Side-chain swaps in a minibinder against a Schlegelella aquatica thioredoxin fold protein

The site on this target, a thioredoxin fold domain-containing protein from Schlegelella aquatica, places aromatic rings and valines close to acidic and basic side chains. A binder must cover the nonpolar surface while accommodating both kinds of charge. All structures and effects described here come from a predictive model, and no binding was measured.

Target sequence (possibly one domain of the protein): MKLRAAWPPPGREAGTTNRSRRAVWQALCGGALLGAVALARSGPAALPPARAEGAQQGRLPEPASLPALAQAAAARGEPVLLLVSLPGCPYCETARRAYLQPLAREQGAVVAEIDMDSAKALEDYGGRASTQSAVARRLRIRVAPTVLFLDPSGRELAPRLEGLVVPDFYGAYLEERWRQARGSLRAAKR

Starting binder: SKREKRKDLRRKKRLLRKLQRRFKKYEKEHGGDKEQFKKAKAQHDSFIKDLKKSIRKLERELAQ

The binder's first helix initially meets target Phe169 with Leu19, Arg22, Phe23 and Tyr26, and pairs Arg11 and Lys12 with target Glu176. Its second helix runs past target Val165, Tyr173 and Arg177. Below, residues numbered up to 64 are the binder's, and higher numbers are the target's. Each mutant is made from and compared with the reference, the best design so far.

1. His44→Phe is computed to be favorable. The histidine, on the second helix, only grazes target Tyr173, whereas phenylalanine lies against target Phe169. A nonpolar ring probably suits this aromatic surface better than a polar imidazole does. This mutant becomes the reference.

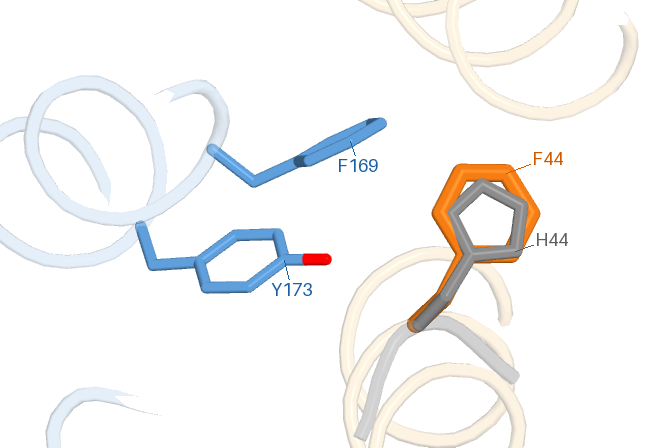
His44→Phe near target Phe169 and Tyr173, with the old side chain in gray, the new one in orange and target residues in blue. These views use one predicted model apiece and draw its polar contacts as dashes; the text goes by what most predictions agree on, which may be fewer bonds.

2. Arg22→Val/Phe23→Tyr is a much poorer predicted binder. Both first-helix positions touch target Phe169 before and after, so the contacts do not explain the drop. Valine is short and less suited to helices, and tyrosine brings a hydroxyl to a nonpolar contact; either could be costly. Neither swap is kept.

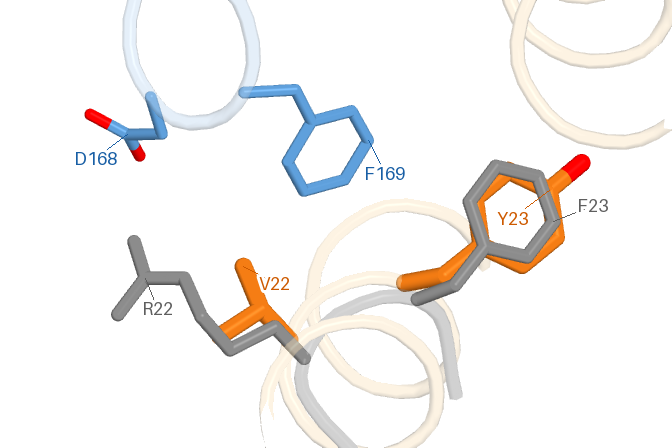
Arg22→Val/Phe23→Tyr beside target Asp168 and Phe169.

3. Tyr26→Val/Phe44→Trp is computed to be strongly unfavorable. Tyr26 on the first helix covers target Val166 and Phe169, but valine makes no lasting contact. Tryptophan still meets Phe169, while binder Gln36 loses its hydrogen bond to the Val165 backbone. Lost coverage is a plausible cause, though the bulkier indole may contribute. The reference stands.

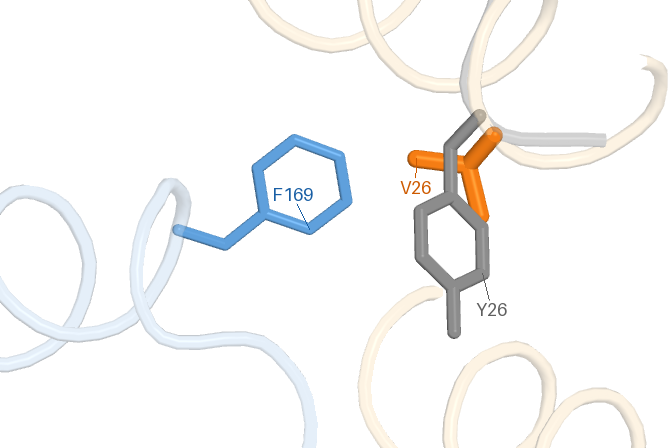
Tyr26→Val near target Phe169, with the old binder laid onto the new pose.

4. Arg11→Ser/Phe44→Ala gives a far poorer predicted binder and is discarded. Arg11 forms a salt bridge with target Glu176 and rests against Arg179 despite their like charges; serine holds neither contact. Alanine gives up Phe169 and only brushes Tyr173. Binder Leu19 also leaves Phe169, although Phe47 gains contact with Arg177. An ion pair and an aromatic contact disappear together, so their costs cannot be separated.

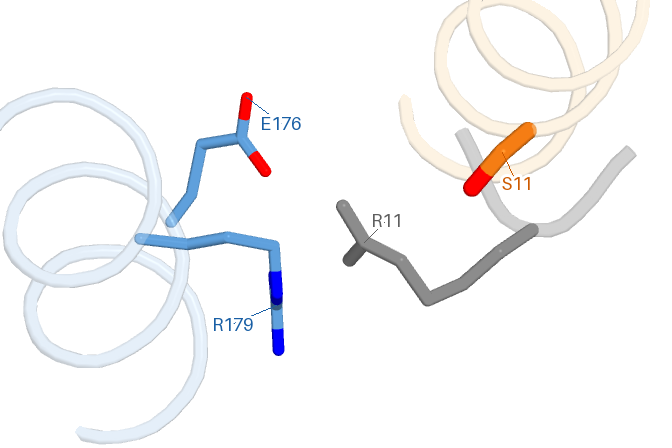
Arg11→Ser with target Glu176 and Arg179.

5. For Ala40→Leu, the computed effect is strongly unfavorable. Alanine on the second helix just reaches target Val165 and Val166, while leucine presses against both and against Phe169. Binder Leu19 also gains Ala172, but the Gln36 hydrogen bond to the Val165 backbone is lost. Leucine may be too large for the space and disturb the fit against this loop, so added nonpolar contact need not help. Ala40 stays.

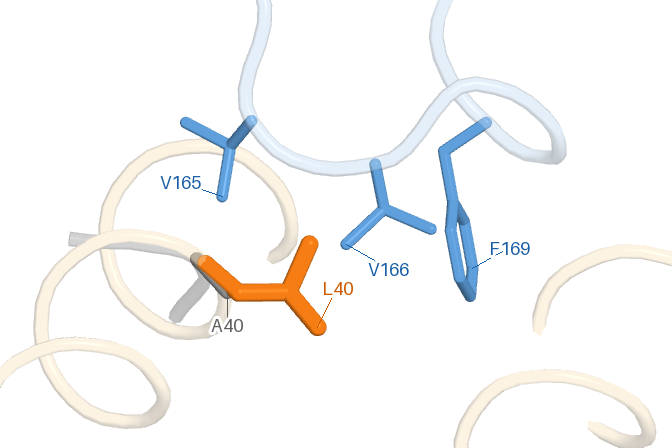
Ala40→Leu with target Val165, Val166 and Phe169.

6. Gln43→Glu/Phe44→His is a markedly poorer predicted binder. Glutamate keeps the glutamine's contacts with target Val165 and Tyr173, but puts a charge against largely nonpolar groups. Histidine again trades Phe169 for a glancing contact with Tyr173. That reverses the gain in mutant 1 and likely explains some of the loss, leaving the glutamate's share unknown. Both swaps are dropped.

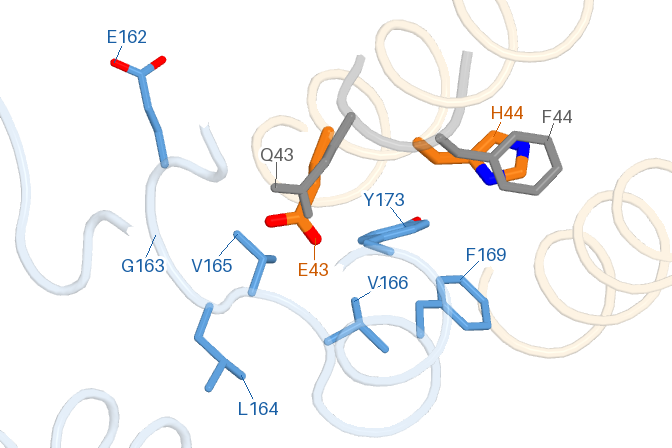
Gln43→Glu/Phe44→His with the target loop from Glu162 to Val166, plus Phe169 and Tyr173.

7. Arg22→Lys/Ser54→Leu is a better predicted binder. Lysine preserves the contact with target Phe169 and donates a hydrogen bond to the Asp168 backbone, which arginine makes in the starting design but not in the reference. Late in the second helix, leucine reaches target Gln180, where serine has no stable partner. Either the restored bond or the wider interface could account for the gain. Both swaps enter the reference.

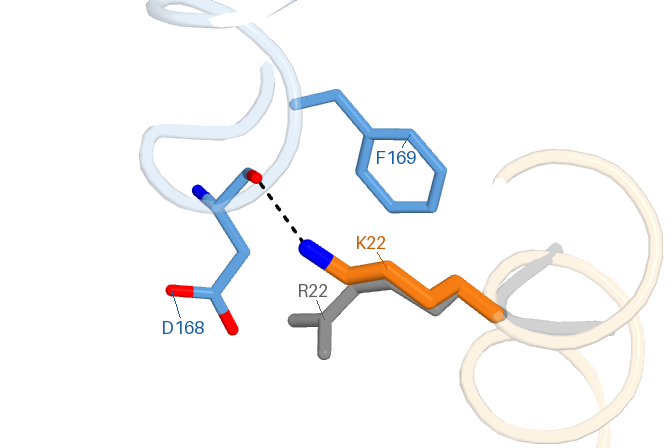
Arg22→Lys beside target Asp168 and Phe169.

8. Phe47→Leu/Asp50→Ser is computed to be highly unfavorable. In the reference, these second-helix residues span target Tyr173, Glu176 and Arg177, with Phe47 lying across all three and Asp50 forming a salt bridge to the arginine. The mutant cannot be placed reliably on the target, so its contacts are unknown. Shrinking both side chains may remove too much support from this helix. The reference is unchanged.

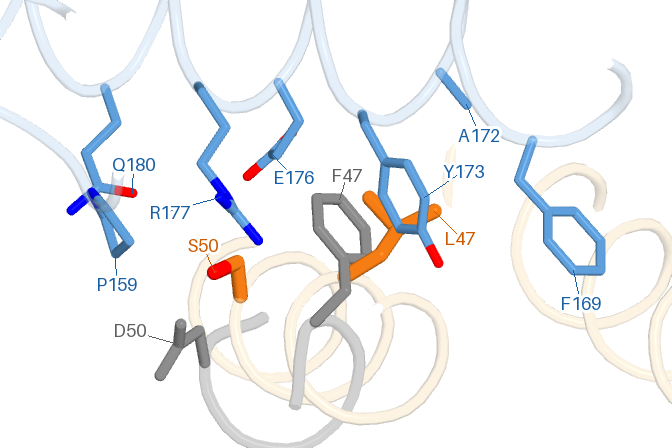
Phe47→Leu/Asp50→Ser with target residues including Tyr173, Glu176 and Arg177.

9. Phe23→Tyr/Phe47→Tyr yields a much poorer predicted binder and is set aside. The binder shifts: Tyr23 no longer holds target Phe169, and Tyr47 lies against Phe169 and Tyr173, leaving Glu176 and Arg177. Binder Tyr26 loses Phe169, Gln36 loses its backbone hydrogen bond, and Asp8 approaches the like-charged Glu176. Gln43 exchanges its Tyr173 contact for a hydrogen bond to the Val166 backbone. One or both added hydroxyls may be hard to accommodate in the original arrangement.

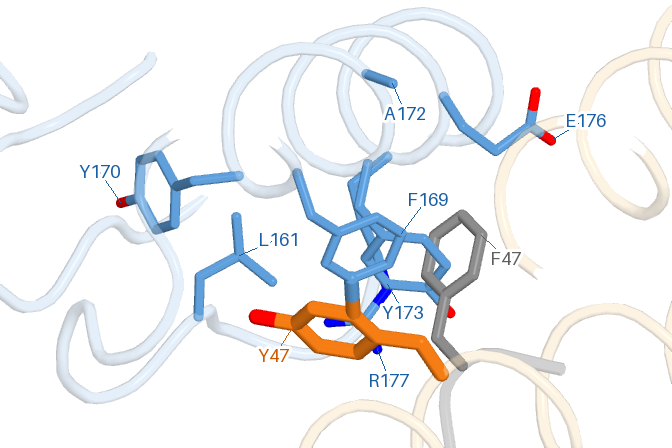
Phe47→Tyr among target residues including Phe169, Tyr173, Glu176 and Arg177.

10. The swaps Gln43→Val/Asp50→Glu are together computed to be unfavorable. Valine still touches target Val165 and Tyr173, though its branched side chain is less suited to a helix. Glutamate keeps the negative charge, yet replaces the Arg177 salt bridge with a hydrogen bond to Gln180. Conserving a charge thus need not conserve its partner, though either swap could cause the decline. Neither is retained.

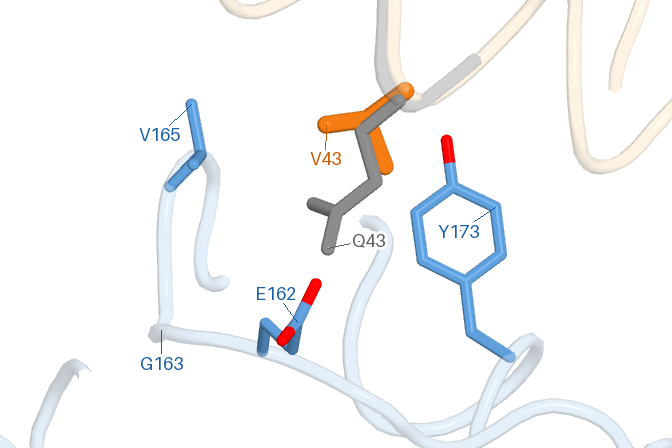
Gln43→Val with target Glu162, Gly163, Val165 and Tyr173.

11. Phe47→Val/Asp50→Trp is a poorer predicted binder. Valine keeps only Tyr173 of the phenylalanine's target partners. Tryptophan gives up the salt bridge and spreads over Pro159, Glu176, Arg177 and Gln180. The binder moves, bringing Leu19 to Tyr173 while Phe44 leaves Phe169 and Arg11 stops resting on Arg179. The indole's broad contact apparently does not offset these changes, and the reference holds.

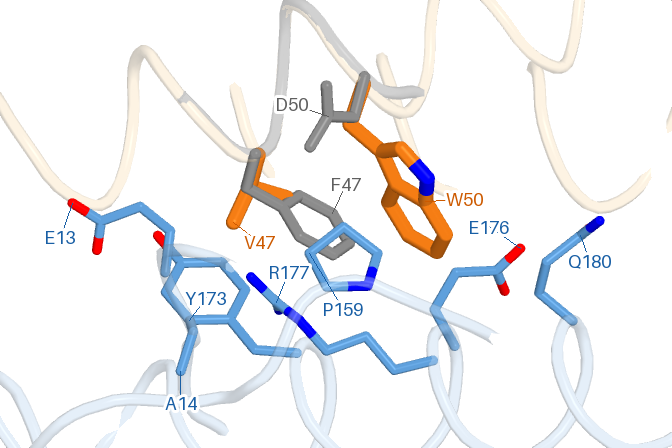
Phe47→Val/Asp50→Trp with target Pro159, Tyr173, Glu176, Arg177 and Gln180, the old binder laid onto the new pose.

12. With Leu19→Ile/Asp50→Gln, the computed change is unfavorable. Isoleucine on the first helix touches target Phe169, as leucine does. Glutamine exchanges the Arg177 salt bridge for contact with Pro159 and Gln180, hydrogen bonding to the latter. Binder Phe44 loses Phe169, perhaps because the differently branched isoleucine alters the fit around that ring, although the two swaps are not separated. This mutant is not carried forward.

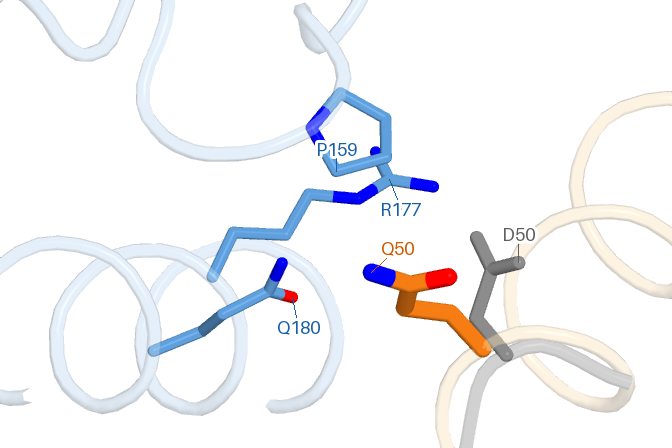
Asp50→Gln with target Pro159, Arg177 and Gln180.

13. Asp8→Glu/Asp50→Trp is computed to be favorable and becomes the reference. Tryptophan again replaces the salt bridge with contacts to target Pro159, Glu176, Arg177 and Gln180, and binder Leu19 gains Ala172. Early in the first helix, Asp8 has no regular partner, while glutamate comes near the like-charged Glu176. The indole, which can lie flat on proline and long side chains, is the likelier source of the gain, though glutamate also suits a helix better than aspartate. The contrast with mutant 11 suggests that Phe47→Val was the liability there.

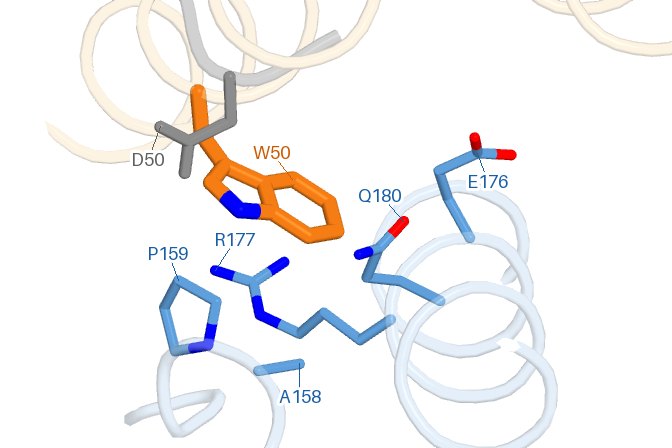
Asp50→Trp with target Ala158, Pro159, Glu176, Arg177 and Gln180.

14. Arg11→Lys/Phe23→Pro is a far poorer predicted binder. Lysine loses the salt bridge to target Glu176 and the close fit against Arg179, yet remains near that positive charge. Proline abandons Phe169 and, lacking a backbone NH, probably distorts the first helix. Consistent with this, binder Leu19 leaves Ala172, Lys22 loses its bond to the Asp168 backbone, and Glu8 moves away from Glu176. Both swaps are rejected.

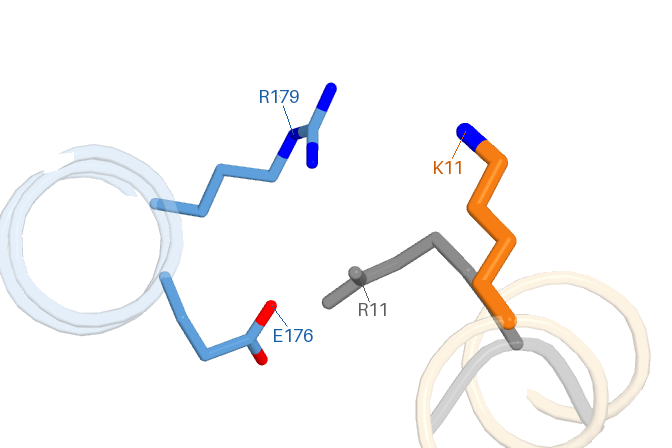
Arg11→Lys with target Glu176 and Arg179.

15. Phe44→Tyr/Trp50→Asp is computed to be unfavorable, so the reference is retained. Tyrosine only skims target Phe169 and Tyr173, whereas phenylalanine sits firmly against Phe169. Aspartate restores the Arg177 salt bridge but surrenders the indole's broad coverage. Binder Phe47 regains Arg177, while Leu19 loses Ala172 and Lys22 no longer rests against Asp168. Both swaps reduce nonpolar contact, and either may be responsible.

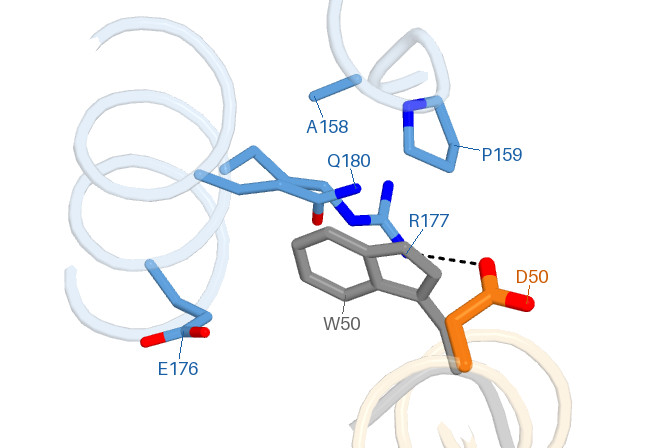
Trp50→Asp with target Ala158, Pro159, Glu176, Arg177 and Gln180.

The best design overall is mutant 13, which differs from the start by Asp8→Glu/Arg22→Lys/His44→Phe/Asp50→Trp/Ser54→Leu. It is a far better predicted binder than the starting design, and its interface is modelled with confidence.

Final binder: SKREKRKELRRKKRLLRKLQRKFKKYEKEHGGDKEQFKKAKAQFDSFIKWLKKLIRKLERELAQ

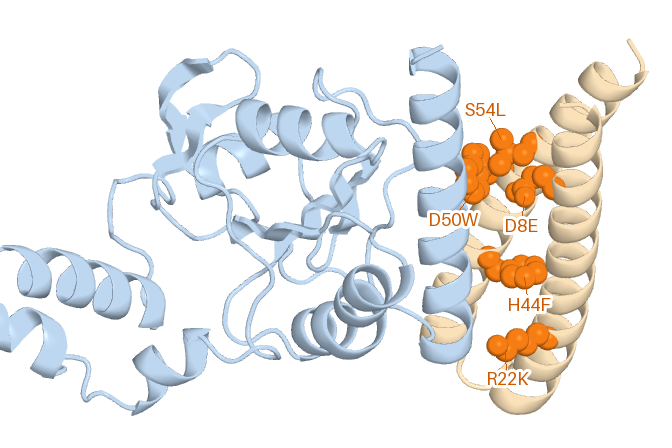
The final complex, with the target in pale blue, the binder in pale orange and side chains that differ from the start as orange spheres.

The predictions favor a binder that surrounds target Phe169 with nonpolar and aromatic groups: Leu19, Phe23, Tyr26 and Phe44, the last being the only gain traced to a single swap. Along the second helix, they favor phenylalanine at 47 against Tyr173 and Glu176 and, alongside it, tryptophan at 50 over Pro159 and Arg177, with leucine at 54 reaching Gln180. Polar contacts border this core. Arg11 and Lys12 pair with Glu176, while Lys22, Gln36 and Gln43 hydrogen bond to the target backbone at Asp168, Val165 and Glu162/Gly163, respectively.

The predictions argue against bulk at position 40, where alanine is preferred to leucine. Mutants that shrink the interface aromatics, turn the phenylalanines into tyrosines, replace Arg11 or put proline in the first helix also fare poorly, although each of these changes was tested only together with another.